Shaping a helical minibinder for a Ramlibacter cupin protein

How does a small protein cover a surface where greasy side chains, exposed backbone and charged groups lie side by side? Burying hydrocarbon is generally favorable, but a polar group stripped of water needs a new partner. That is the problem posed by a mostly helical site on our target, a ChrR-like cupin domain-containing protein from Ramlibacter.

Here is the target: MILHHPDEDLLLSMAAGRLPAGQALVVAVHLDSCPQCRTLLRSLEAVGGTMLDCLEPQPLLPEALACTLQRIAGVEQRARLLRPTPSPAPVGPPLPEGVTWPASLRGSRTTRWYWMGPGRRFARVQLPHEPGESLLLLSMAAGRSLPAHGHHQLELTQVLCGALEAGGQVFGRGDFMAADQEVHHRPVVQPGEECICLTWVKGGLRFDGPIAGAVGGWLGV

Our starting binder has two helices and 65 residues: SKAEELKEFFIDTHIDVMKLILLIAKSGGGYDPEEVKEKMKKINKKMKKLKKLFPEVIEEINKEQ

The predicted pose of the binder on its target:
Amino acid sequence: MILHHPDEDLLLSMAAGRLPAGQALVVAVHLDSCPQCRTLLRSLEAVGGTMLDCLEPQPLLPEALACTLQRIAGVEQRARLLRPTPSPAPVGPPLPEGVTWPASLRGSRTTRWYWMGPGRRFARVQLPHEPGESLLLLSMAAGRSLPAHGHHQLELTQVLCGALEAGGQVFGRGDFMAADQEVHHRPVVQPGEECICLTWVKGGLRFDGPIAGAVGGWLGV
Amino acid sequence: SKAEELKEFFIDTHIDVMKLILLIAKSGGGYDPEEVKEKMKKINKKMKKLKKLFPEVIEEINKEQ
């Protein structure tokens, strides 16, 4: 059961086509596994379609009008993220048995797993030329954690498998976590299995110690 | 450009409508009728402005052909 979802503002921005590419990609990965959020987003997008229908006084040039409205309504931003220009199959890092590569990440370039300390690995996921943003796949063994940190702006995390605890809440497979400047936490993987998550960060993370800060610099956070 | 102004105004109006729908849905019938009425008045004004702007932008785009 998915218990933690993108907040209302993220889904509204996604529906309106206003969400920047990095955030839209993490939300899209959540939608790959969350029928509840997919249904809600579809309904919110239908509001835009209904509004467009209300704007048409009479159909005079239906083909040109339909094409223009699609560019205005923002539906194309989501379709572009889900149907990228043809590229080689993604060379993503190996995932545990039973975990599938998220459909929304298909066509994204990723690195192999890099070691990040005992029981911790990361892979970079490239975003199209977005300064100040980082998108990472993180793999952490049961009981491992990221060092305690705050956030300069925003962090979005989608759990792909396993579970982690942060701020007194547990985020399992399919759960979505958001952390802003007011949040300081030390995410800890729950017992039983490895946790793999997709983490997007803008503005970087604020680590409590110099060693953790140096590692964060290497990660681009 | 007029097309970009229309796009931004449409997006702002779309967000207002979605927010109102979610406000009503989350209330479970306990919404404040006067708050909803006020928000509807604002949305209706924006929709009227969109109805004026929309044909002008379409005509401008057709002339660029």

Every structure and binding effect here is a prediction from evaluating computer-built interfaces, with nothing measured. Each mutant is made from the best design so far, the parent, and compared with it.

We begin with M to K at position 18, in the binder's first helix, and the mutant ranks far worse. The methionine lies among the target's L12, A15, L44 and V47. With lysine, the model cannot place the binder reliably. A likely reason is the cost of putting a charge among hydrocarbon side chains.

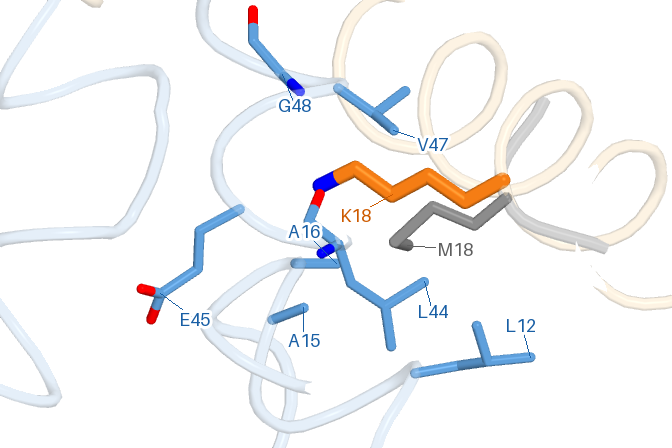
M to K at position 18, overlaid on the parent's pose, with the old side chain gray, the new one orange, and target residues including L12, A15, L44 and V47 blue. In every panel, a dashed line is a polar contact in that particular model; a bond that most other predictions lack is treated as absent in the text.

Pairing M to K at position 18 with F to V at position 54 also makes binding far less likely, by the model. The parent's F54, in the second helix, rests against target L55 and L65. No dependable pose emerges, and since lysine alone does comparable harm, we cannot judge the valine.

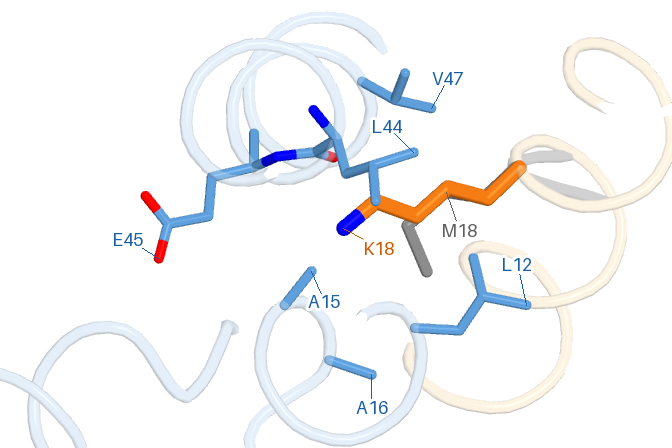
M to K at position 18 in the double mutant, overlaid on the parent's pose near target L12, A15, L44 and V47.

T to F at position 13 is predicted to be severely damaging. This first-helix threonine touches target M51, and the mutant's placement is uncertain. Perhaps there is too little room for a ring.

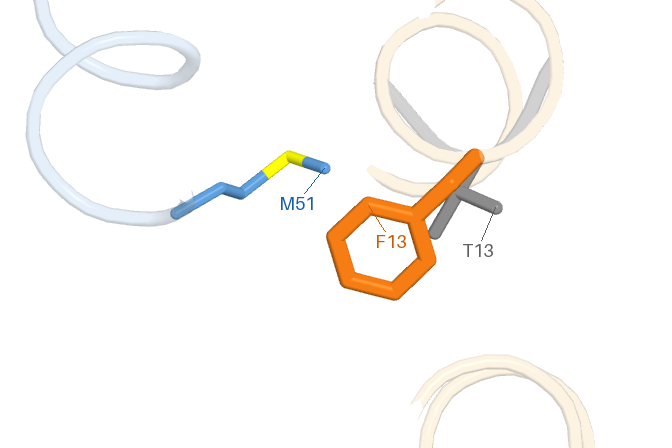
T to F at position 13, superimposed on the parent's pose beside target M51.

F to A at position 54 is predicted to be tolerated. Alanine keeps the contact with target L65 and gives up L55, so the ring seems to contribute little here. A tie leaves the parent in place.

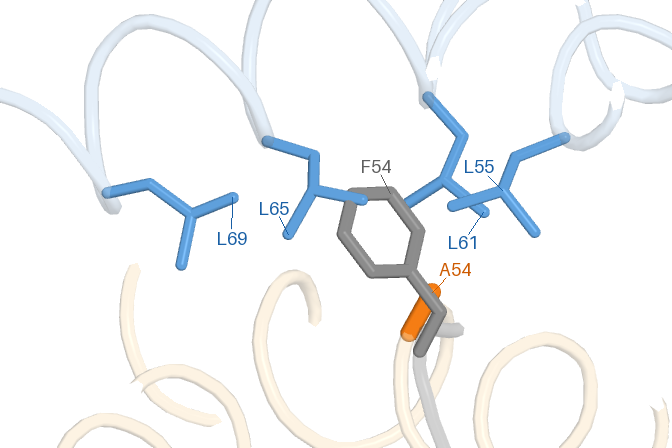
F to A at position 54, with target L55, L61, L65 and L69.

With M to L at position 18, the modelled interaction gets weaker. Methionine's contacts with target L12, A15, L44 and V47 give way to an uncertain pose. Being hydrophobic is evidently not enough, and leucine's branched shape may fit awkwardly.

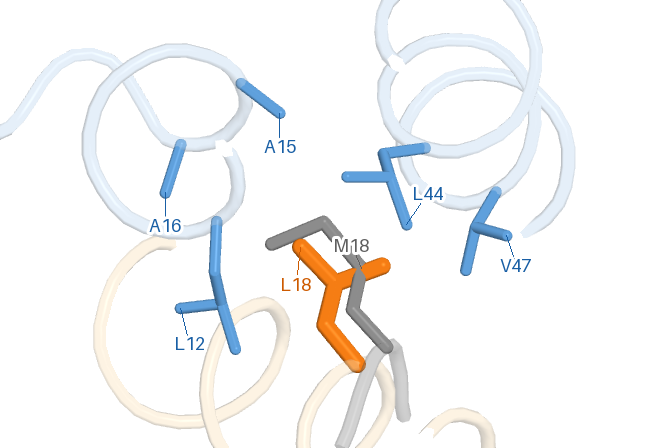
M to L at position 18, among target L12, A15, A16, L44 and V47.

L to H at position 22 ranks far worse. This first-helix leucine meets the target's E8, L12 and L44, whereas the mutant finds no convincing arrangement. A polar ring may be a poor partner for those leucines.

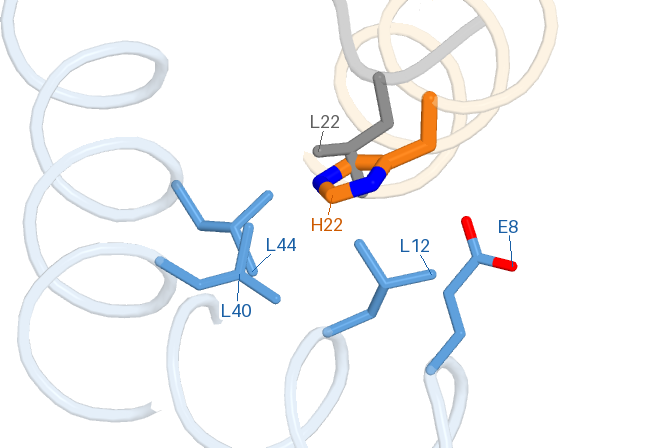
L to H at position 22, with target E8, L12, L40 and L44.

After M to H at position 47, the design is predicted to bind much more weakly. The methionine reaches from the second helix to target L55. Again the pose becomes unreliable, plausibly because a flexible, oily side chain has become rigid and more polar.

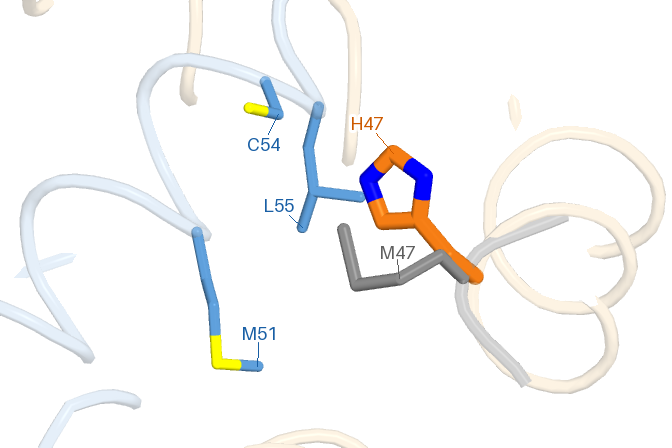
M to H at position 47, laid over the parent's pose near target M51, C54 and L55.

Next come L to F at position 22 and L to F at position 50, together predicted to be strongly damaging. In the parent, L22 touches target E8, L12 and L44, while L50, in the second helix, touches target L55. Crowding is possible, but without a trustworthy structure we cannot blame either ring.

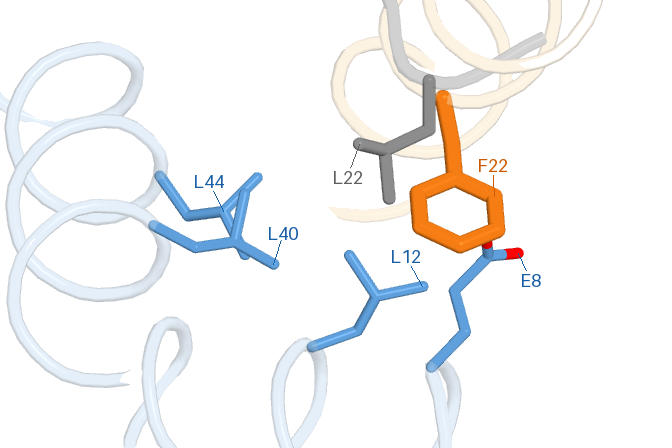
L to F at position 22, overlaid on the parent's pose beside target E8, L12, L40 and L44.

M to L at position 18 with I to N at position 61 ranks far worse. The parent's M18 faces the patch around target L12 and V47, and its I61, late in the second helix, meets target T68. The mutant cannot be positioned with confidence. The drop exceeds that for leucine alone, suggesting that asparagine adds a cost.

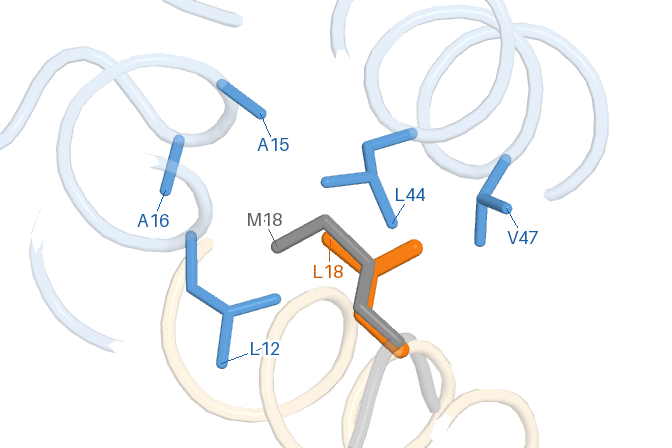
M to L at position 18 in the double mutant, set on the parent's pose near target L12, A15, L44 and V47.

With L to F at position 6 and D to N at position 12, the design is predicted to bind more tightly. Both sit in the first helix. Where leucine only grazes target I72, phenylalanine lies against both I72 and L55. Asparagine gives up aspartate's salt bridge to target R18 and scarcely reaches it, while binder I61 gains target A64. Extra nonpolar burial may outweigh the lost charge pair, though neither edit is tested alone. Both pass into the new parent.

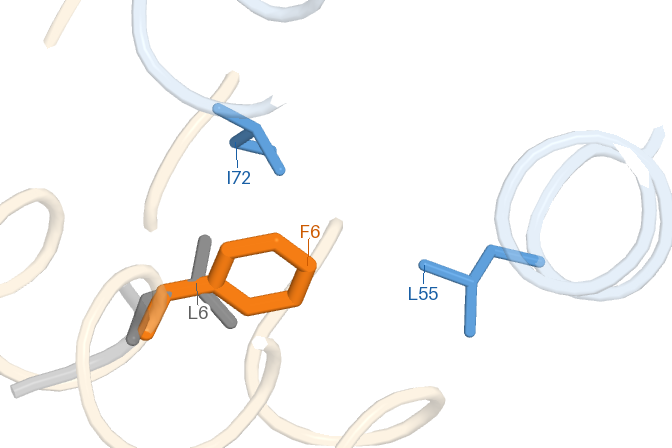
L to F at position 6, with target L55 and I72.

K to F at position 51 makes the modelled interaction weaker. This second-helix lysine just brushes target C54 and L55, and the ring settles against both. Elsewhere, however, binder F10 loses target I72 and binder I61 loses target A64. Local packing may come at the expense of the wider fit.

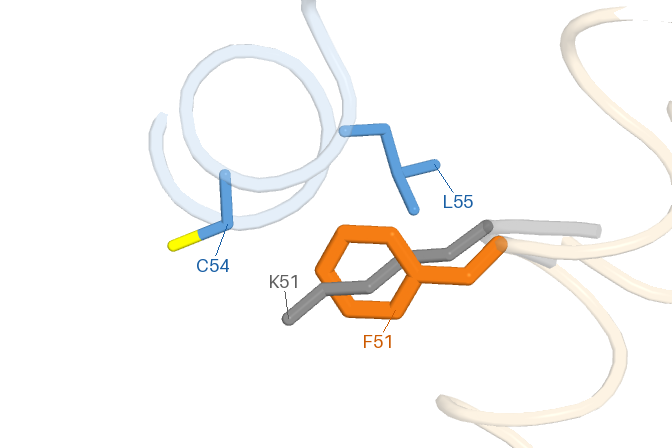
K to F at position 51, beside target C54 and L55.

P to V at position 55 ranks better. Proline has no consistent partner, whereas valine meets Q58 in a target loop. Binder F54 and I58 also reach Q58, and binder N62 hydrogen-bonds to the backbone of target P59. In exchange, binder F6 and F10 leave target I72, and binder I61 leaves A64. Proline cannot donate a backbone hydrogen bond, so replacing it may let the second helix resettle along the loop. We carry the valine forward.

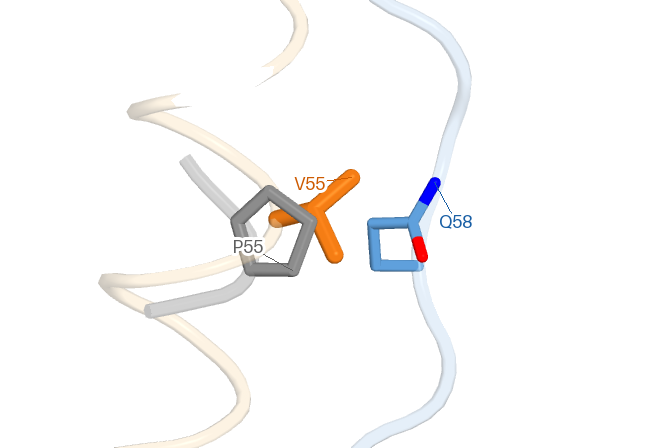
P to V at position 55, next to target Q58.

Q to L at position 65 leaves the ranking about the same. At the binder's tip, leucine keeps glutamine's contacts with target E63 and A64 and adds L61. A chain end may be too mobile to profit, and the parent stays.

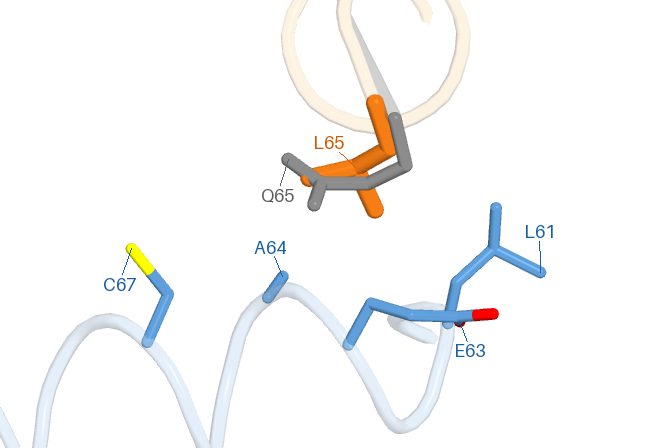
Q to L at position 65, with target L61, E63, A64 and C67.

L to F at position 22 with I to T at position 58 is predicted to be tolerated. The ring keeps target E8 and L44 and adds L12 and L40. Threonine, in the second helix, retains target Q58 but loses L60. A gain and a loss may cancel, or both may be small. Neither edit is kept, but position 22 can accommodate a ring in this setting.

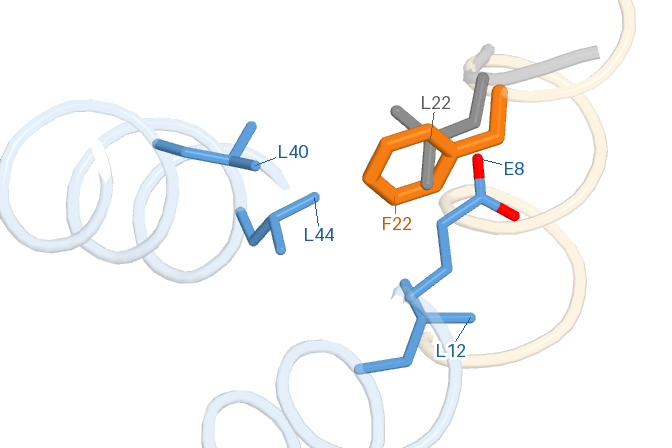
L to F at position 22, among target E8, L12, L40 and L44.

E to D at position 8 leaves the modelled interaction essentially unchanged. In this parent the first-helix glutamate hardly reaches target R18, and the shorter aspartate has no regular partner, so there seems little to lose. Glutamate stays.

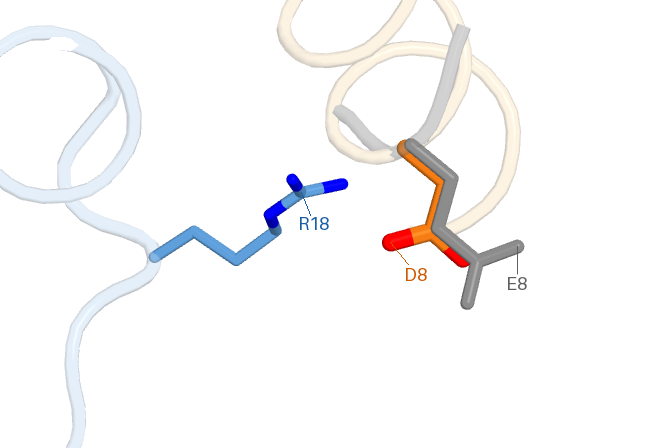
E to D at position 8, near target R18.

F to I at position 10 with I to F at position 11 is far less likely to bind, by the model. In the first helix, F10 covers target G48, M51 and L52, but isoleucine only skims the latter two. The new F11 keeps target R18 and adds A16. Nearby, binder K7 gains a backbone hydrogen bond to R18, binder H14 gains A16, and binder I15 trades A16 for target L12. I suspect the lost ring at position 10, since glycine leaves a hollow that a ring can fill, but the edits are not separated.

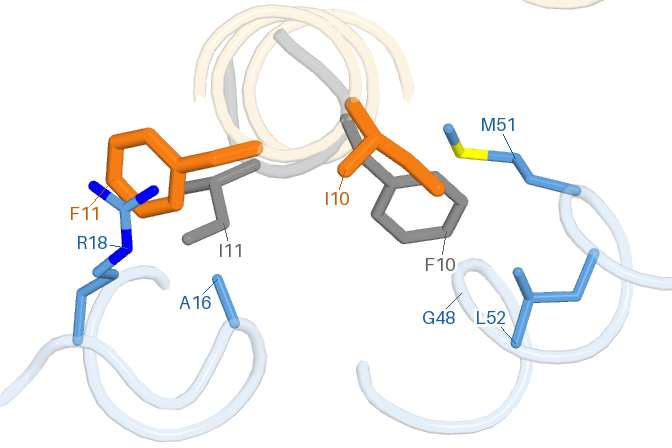
F to I at position 10 and I to F at position 11, with target A16, R18, G48, M51 and L52.

With M to G at position 18, the modelled interaction gets stronger. Of methionine's partners, target L12, A15, L44 and V47, glycine only faintly contacts L12 and V47. Binder K19 and I21 also lose target L12 and V47, respectively, while binder H14 gains A16 and binder I15 gains L12. Removing the side chain may let the helix seat differently. A cramped spot would also fit the results for lysine and leucine, although those come from an earlier parent. Glycine is carried forward.

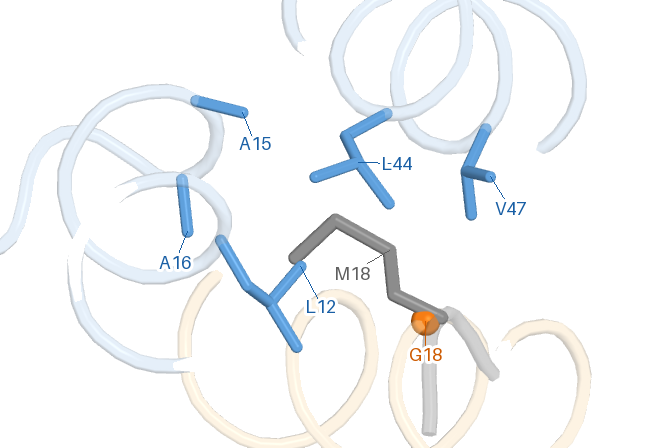
M to G at position 18, facing target L12, A15, A16, L44 and V47.

K to R at position 19 ranks about level with the parent. The first-helix lysine lightly touches target D9 and L12, and arginine forms a salt bridge with D9. Competition from water may offset that pairing. The edit is not kept.

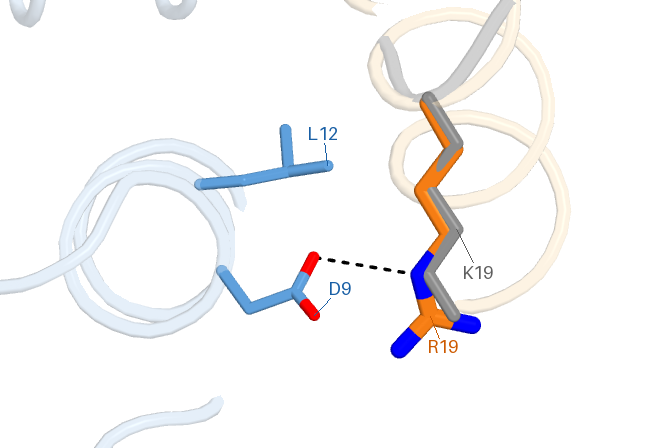
K to R at position 19, beside target D9 and L12.

The best design overall therefore carries L to F at position 6, D to N at position 12, M to G at position 18 and P to V at position 55. It ranks far better than the start, with a confidently predicted interface.

Its sequence is: SKAEEFKEFFINTHIDVGKLILLIAKSGGGYDPEEVKEKMKKINKKMKKLKKLFVEVIEEINKEQ

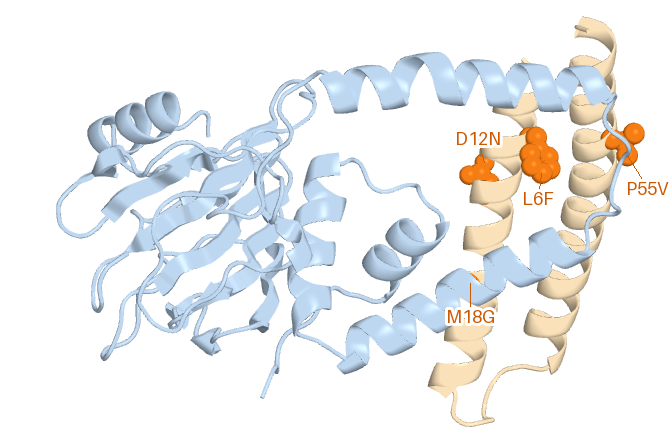
The final complex, with the target pale blue, the binder pale orange, and side chains that differ from the start as orange spheres.

So what does this target want? On the binder's first helix, the predictions favor aromatic rings at positions 6 and 10, against target L55 and the G48, M51 and L52 patch, though both were tested only in paired edits. They favor a compact residue at 13, glycine at 18 and a nonpolar side chain at 22. Binder H14, never edited, hydrogen-bonds to the backbone of target L44 and G48. Polar partners complete this face in the final model, where binder E8 and N12 do engage target R18, and binder K26 pairs with target E8.

On the second helix, the predictions favor methionine over histidine at 47 and valine over proline at 55, with binder F54, I58 and N62 following the target loop from Q58 to L61. They argue against lysine or leucine at 18, histidine at 22, phenylalanine at 13 or 51, and moving the ring from 10 to 11. An added contact is no guarantee of tighter predicted binding, which seems to depend on how both helices sit.